Editing a minibinder against glucose 1-dehydrogenase 1

The target is bacterial glucose 1-dehydrogenase 1.

Target sequence: MKRLEGKTAIVTGAAQGLGEAIAIRLAKEGCAGVTLADLQTEKAQAVAQGIEAESPWCKTLVVKCDVTSEADVIEMVQRHLQAFGKLDIMVANAGILIAHDITEFPADQWKRW

Starting binder sequence: PPPRPAAEGLSRSGIIVRVYLVEGYAVVKMRPADPARRGEPLGVLVIPDVRTDAEADEVMREVVERLNQ

Predicted structure:
């Protein structure tokens, strides 16, 4: 059983660099759904196509998103939930955040945003 | 028009915390209140099982308390 089997994730900044690498790794680890959020949607779509070819268990969604826009971030989450039904992992390009009890969230990870 | 948060607060360090309810999740956005700090990194958290304004307010208060530490 893969470590992240059945989990769904959003990765921002997923069109290139660290975000791209994280999205690929989440799919390899068994994620059933990965949303790739970026302003560069053509590049993000290329990443998504490569993920689906290499990790055929993983469905992808590309969302154009300016992370400084509250409306864009809300729509990104809405579209993810519409496509996959739940959200387990949120990666804000500076690390991996798992959505759960905030009282256990390490304070030093907040600075990466 | 900009979306309306279900809860909003301000840390002692000048970070605005807004909580939005999205289909049973809290989407928490954090940013500096001071426009001179606009280029500083933004924080986003997504927390499951938050559905009411009262629950959003609780999330907002926990985030602000952590920022005040």
């Amino acid at each position: 059983m893969k470590r992240l089997e059945g989990k769904t994730a959003i990765v921002t900044g997923a069109a290139q660099g660290l975000g791209e690498a994280i999205a690929i790794r989440l799919a390899k680890e068994g994620c059933a759904g990965v949303t790739l959020a970026d302003l560069q949607t053509e590049k993000a779509q290329a990443v998504a196509q490569g993920i689906e070819a290499e990790s055929p268990w993983c469905k992808t969604l590309v969302v154009k998103c300016d992370v400084t826009s509250e409306a864009d971030v809300i729509e990104m989450v809405q579209r993810h939930l519409q496509a996959f039904g739940k959200l387990d992992i949120m990666v804000a390009n500076a690390g991996i955040l798992i959505a759960h009890d905030i009282t256990e969230f390490p304070a030093d990870q907040w600075k990466r945003w | 028009p900009p979306p309306r948060p279900a809860a909003e607060g301000l840390s002692r360090s000048g970070i605005i915390v807004r909580v939005y309810l999205v289909e049973g999740y809290a989407v928490v956005k954090m940013r500096p209140a001071d426009p001179a700090r606009r280029g500083e990194p933004l924080g986003v958290l997504v927390i499951p099982d938050v559905r009411t304004d009262a629950e959003a307010d609780e999330v907002m208060r926990e985030v602000v308390e952590r920022l005040n530490q």

Every structure and outcome here comes from computed predictions, and none from measurement.

Round 1. What does Y25S/E62Q do to the binder? Y25 sits on strand 3 and E62 on the helix, but the starting design has no reliable placement on the target, so their contacts are unknown. Prediction: The pair scores below the starting design, which remains the parent sequence, the best so far and the base for further edits. The variant cannot be placed either, so no contact explains the loss.

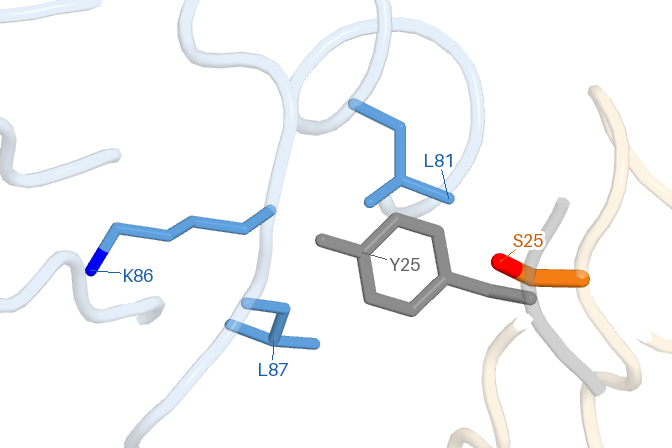
Binder edit Y25S near target L81, K86 and L87, with the old side chain gray, the new one orange and target residues blue. The close-ups each come from a single predicted structure, whose polar contacts are dashed; the text goes by what most predictions agree on, which may be fewer bonds.

Round 2. How does Y25M/L45F fare? It removes a ring from binder strand 3 and adds one to strand 4, at positions without known partners. Prediction: It is inferior by the score. The binding geometry stays uncertain, and the two effects cannot be separated.

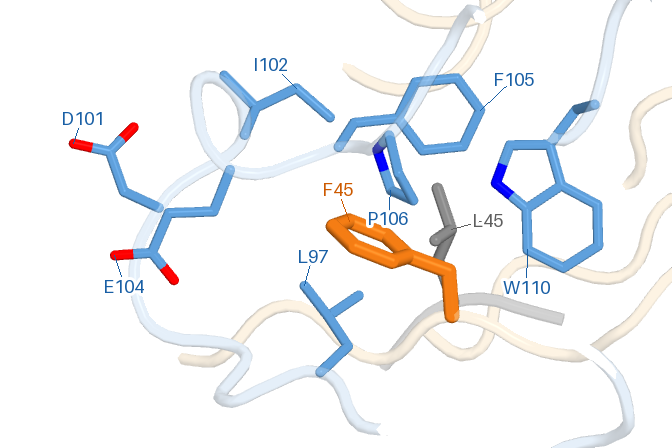
Binder edit L45F near target L97, I102, F105 and W110.

Round 3. What comes of Y25R/V44A/L67A? The binder gains a charge on strand 3, while V44 on strand 4 and L67 on the helix shrink; none has assigned contacts. Prediction: A predicted loss, again without a dependable model of the complex. Reduced hydrophobic surface is one possible cause.

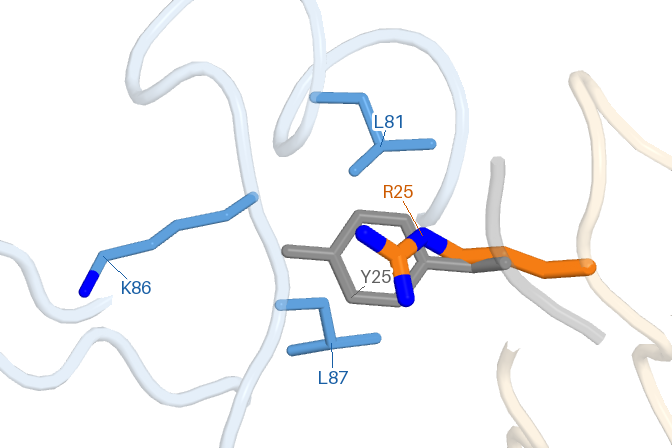
Binder edit Y25R near target L81, K86 and L87.

Round 4. Does M30F change anything? It exchanges a flexible methionine on binder strand 3, whose partners are unknown, for a rigid ring. Prediction: The edit is predicted to be harmless, scoring about level with the parent sequence, and is not kept. F30 rests against target W110 and W113, a plausible aromatic pairing that brings no clear advantage.

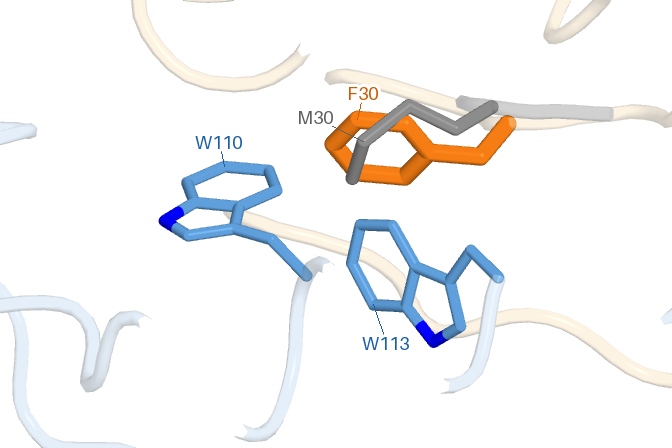
Binder edit M30F with target W110 and W113.

Round 5. What is the effect of E23Y/R66E? It neutralizes a binder loop residue and reverses a charge on the helix, neither with established contacts. Prediction: The combination is predicted to be harmful. No trustworthy arrangement of the two chains emerges to show why.

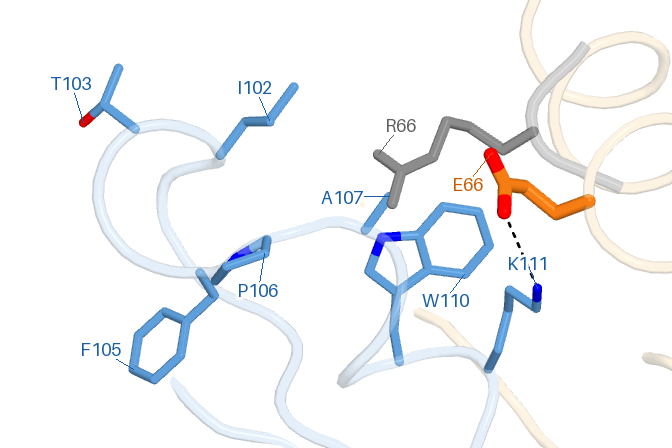
Binder edit R66E near target I102, F105, W110 and K111.

Round 6. What happens with Y25L alone? This binder position, its contacts still undefined, stays hydrophobic but gives up its ring and hydroxyl. Prediction: The edit is expected to reduce affinity. The complex remains unresolved, but this single change suggests that tyrosine supplies more than hydrophobicity.

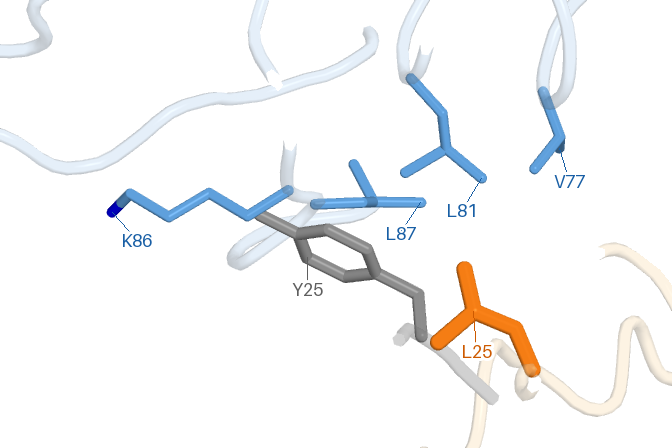
Binder edit Y25L near target V77, L81, K86 and L87.

Round 7. How does the binder helix respond to V63L/R66Q? One side chain grows and the other becomes neutral, and neither original has a known partner. Prediction: The variant scores below the parent sequence. Its position on the target is too uncertain to supply a reason.

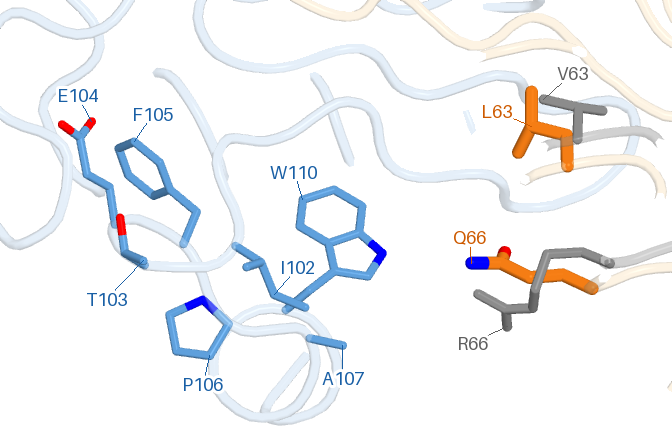
Binder edits V63L/R66Q near target I102, F105 and W110.

Round 8. What does L42H do? It puts a polar ring in the binder loop before strand 4, where the leucine's contacts are unknown. Prediction: A predicted gain, and this variant becomes the parent sequence. The binder now has a defined placement, with H42 against target T68. Histidine may suit that small polar neighbour, though one contact hardly explains the whole change.

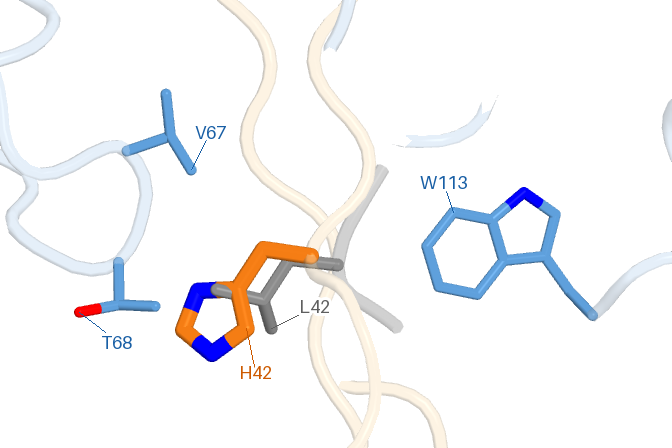
Binder edit L42H with target V67, T68 and W113.

Round 9. What follows from Y25F/M30V on strand 3? Binder Y25 lies against target L81 and L87 and hydrogen bonds to the L87 backbone, while binder M30 grazes target W110 and W113. Prediction: A large predicted loss, and the binder no longer settles into a reliable position. Phenylalanine lacks the hydroxyl needed for that bond, which could also explain the earlier losses at position 25, although the shorter V30 may contribute.

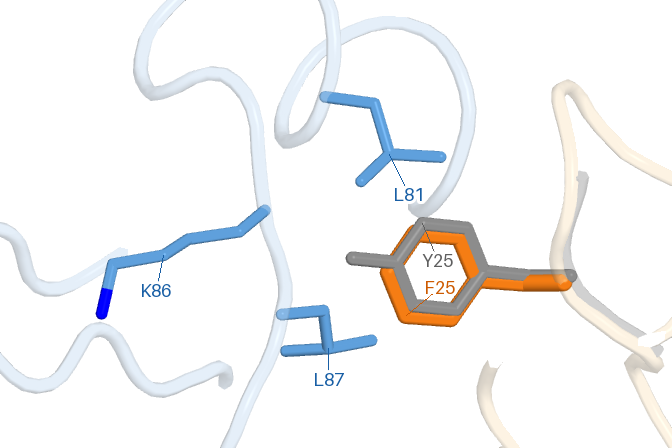
Binder edit Y25F near target L81, K86 and L87.

Round 10. Where does K29I/H42L lead? Binder K29, on strand 3, hydrogen bonds to the backbone of target V67 and touches target E70 and V73; binder H42 meets target T68. Prediction: The pair is far superior by the score and is carried forward. I29 still contacts target E70 and V73, while the restored L42 forms a backbone-to-backbone hydrogen bond with target V67 and lies along T68, S69 and E70. Target E70 also gains a hydrogen bond from binder Y20 and a salt bridge from binder R31. Only K29I now differs from the start, so it accounts for the advance over that design, perhaps because a compact, strand-favoring isoleucine lets its neighbours seat more closely.

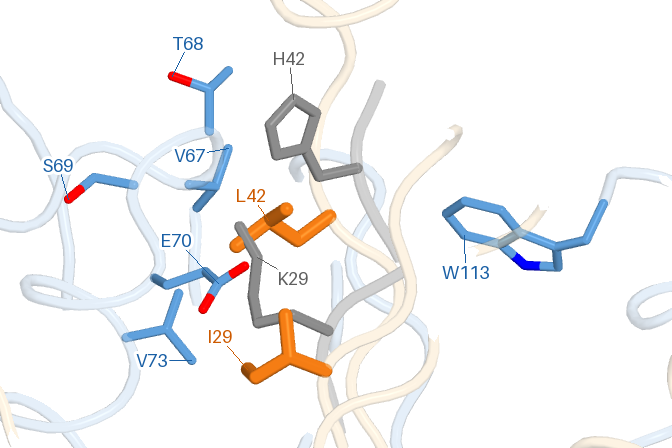
Binder edits K29I/H42L with target V67, T68, S69, E70 and V73.

Round 11. How does P3Y/R37G/G43R compare? In the binder's loops, P3 contacts target I74 and R37 brushes target R112; on strand 4, G43 only skims target L97 and W113. Prediction: The trio is expected to enhance affinity and joins the parent sequence. Y3 rests on target I74 and Q78 and hydrogen bonds to Q78, while G37 has no lasting contact. R43 lies against target W110 and W113 and hydrogen bonds to the backbones of W110 and R112. Both larger side chains combine packing with polar bonds, a likely benefit, but no edit can be credited alone.

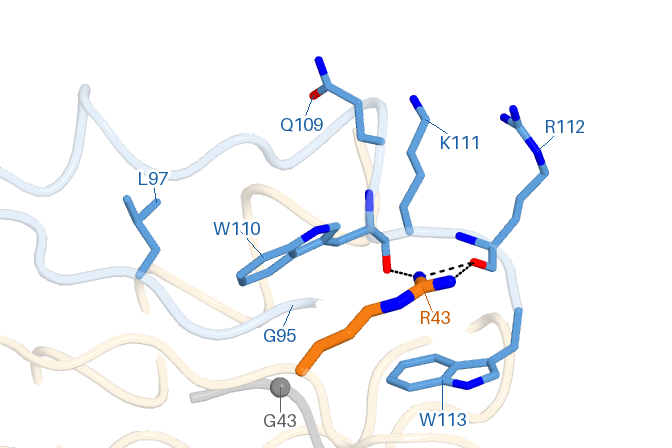
Binder edit G43R with target L97, W110, R112 and W113.

Round 12. What about V27I/M30V/G39Y? On binder strand 3, V27 touches target V77 and M30 touches target F105, W110 and W113; binder loop residue G39 just reaches target T68. Prediction: The set scores below the parent sequence. I27 adds target I74, Y39 still only grazes T68, and V30 keeps the tryptophans but loses F105. Valine may be too short to span this aromatic cluster, though its effect is not isolated.

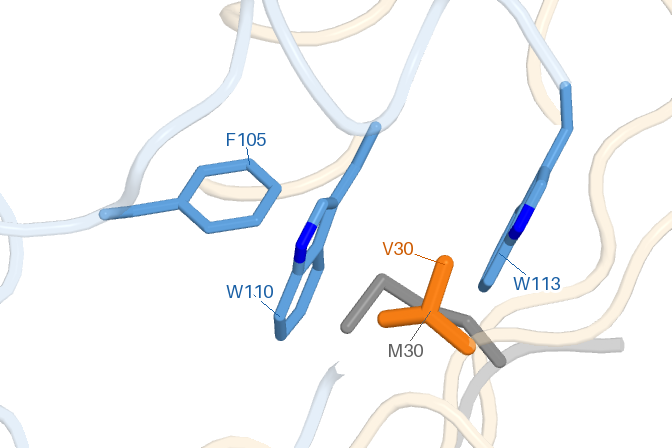
Binder edit M30V with target F105, W110 and W113.

Round 13. What results from E23P/V46I? Binder loop residue E23 leans on target L81, while V46 on strand 4 contacts target I98 and pairs its backbone with L97 and A99. Prediction: The edits are predicted to be harmful. I46 retains those interactions and adds target L87, but P23 makes only glancing contact with target Q78 and L81. Proline may distort the loop, or isoleucine may shift the fit.

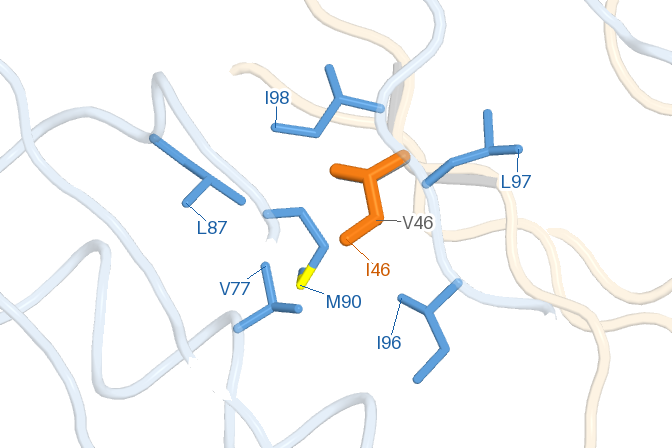
Binder edit V46I with target L87, L97 and I98.

Round 14. What does R66I do by itself? On the binder helix, R66 lies against target I102 and F105. Prediction: The variant scores far below the parent sequence. I66 makes no stable target contact, and binder S13 and I15 lose their hold on target K111. Arginine's long side chain probably reaches a patch that the shorter, branched isoleucine cannot.

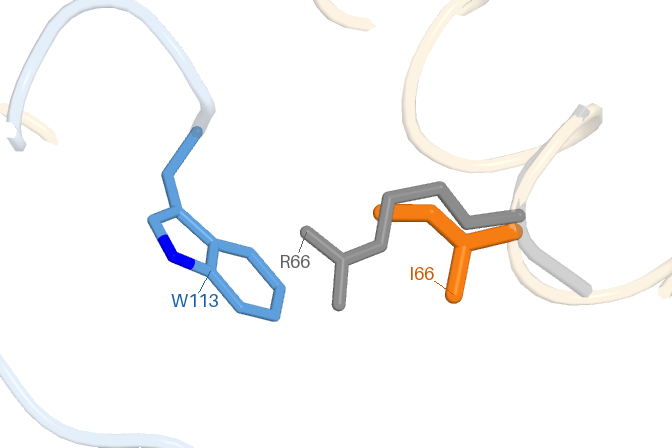
Binder edit R66I with target W113, the old binder overlaid on the new pose.

Round 15. How does V46F/R66Q turn out? Binder V46 runs alongside target L97, I98 and A99, and binder R66 meets target I102 and F105. Prediction: It is expected to reduce affinity sharply. F46 adds target V77, L87 and M90 but loses the backbone bond to L97, and Q66 moves to target W110. The bulky ring may disturb the strand pairing, although losing arginine could be enough to explain the drop.

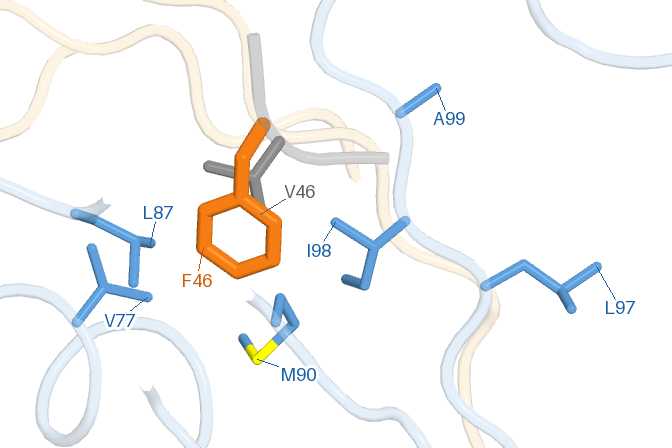
Binder edit V46F with target V77, L87, M90, L97, I98 and A99.

Round 16. What is the result of L45A/R66M? Binder L45, on strand 4, nestles against target L97, A99 and F105, while binder R66 covers target I102 and F105. Prediction: The pair is far inferior by the score. A45 scarcely reaches target L97 and I98, and M66 finds no consistent partner. Both positions let go of target F105, which probably leaves that hydrophobic patch poorly covered.

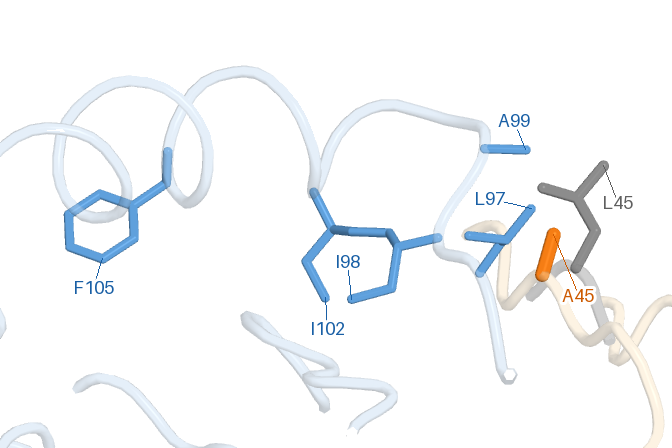
Binder edit L45A with target L97, I98, A99 and F105.

Round 17. How does Y3S/P32I perform? Binder Y3 contacts target I74 and Q78 and hydrogen bonds to the latter; P32, on binder strand 3, touches target W113. Prediction: A predicted loss. I32 keeps the tryptophan contact, but S3 has no persistent partner, and binder P1 now meets target I74 and E75. Losing tyrosine's reach is a plausible cause, though P32I may share in it.

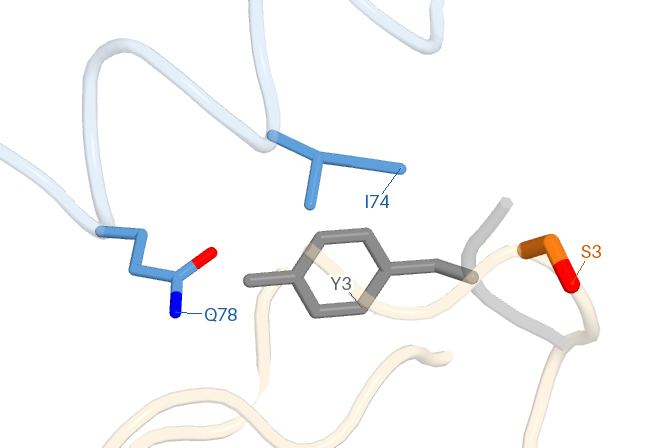
Binder edit Y3S with target I74 and Q78.

Round 18. What does R31T/R66L bring? Binder R31, on strand 3, forms a salt bridge with target E70 and hydrogen bonds to the T68 backbone; binder R66 rests on target I102 and F105. Prediction: The pair is predicted to be very harmful. T31 loses both polar links and only brushes E70, while L66 keeps I102 but not F105. Lost charge pairing and shorter reach may both matter.

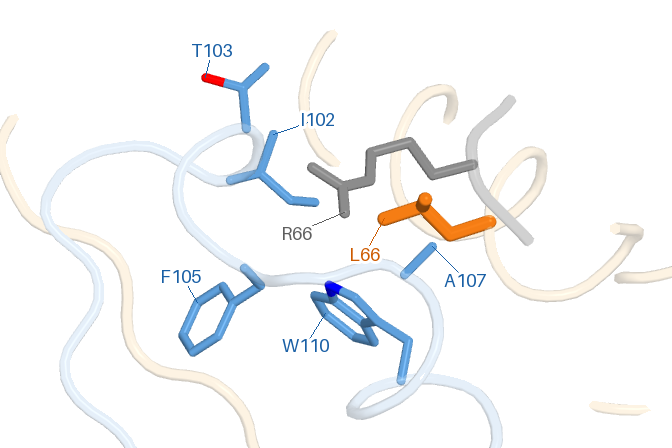
Binder edit R66L with target I102, F105 and W110.

The best design overall comes from round 11. It carries P3Y/K29I/R37G/G43R, scores far above the start and has a confidently predicted interface.

Final binder sequence: PPYRPAAEGLSRSGIIVRVYLVEGYAVVIMRPADPAGRGEPLRVLVIPDVRTDAEADEVMREVVERLNQ

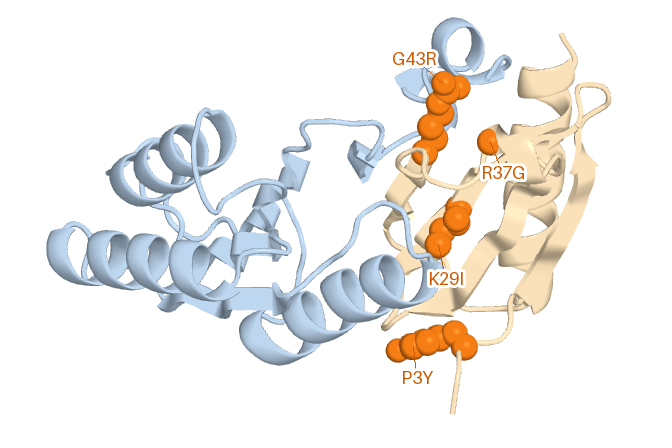
The final complex, with the target pale blue, the binder pale orange and side chains that differ from the start as orange spheres.

What does this target want from a binder? The predictions favor a strand that pairs through binder V44 and V46 with the backbone of target G95, L97 and A99, supported by a backbone bond between binder L42 and target V67. Around target E70, they favor isoleucine at binder position 29, with salt bridges from binder R18 and R31 and a hydrogen bond from Y20. The target's aromatic F105, W110 and W113 appear to suit side chains with reach, as supplied by binder M30, R43, L45 and R66. Tyrosines at binder positions 3 and 25 combine packing with hydrogen bonds, to target Q78 and the L87 backbone respectively.

The predictions argue against replacing binder Y25 or R66: every variant that does so scores lower, including a single edit at each. Shrinking binder positions 3, 30, 31 or 45, or enlarging 46, also looks unfavorable, though that evidence comes only from combined edits.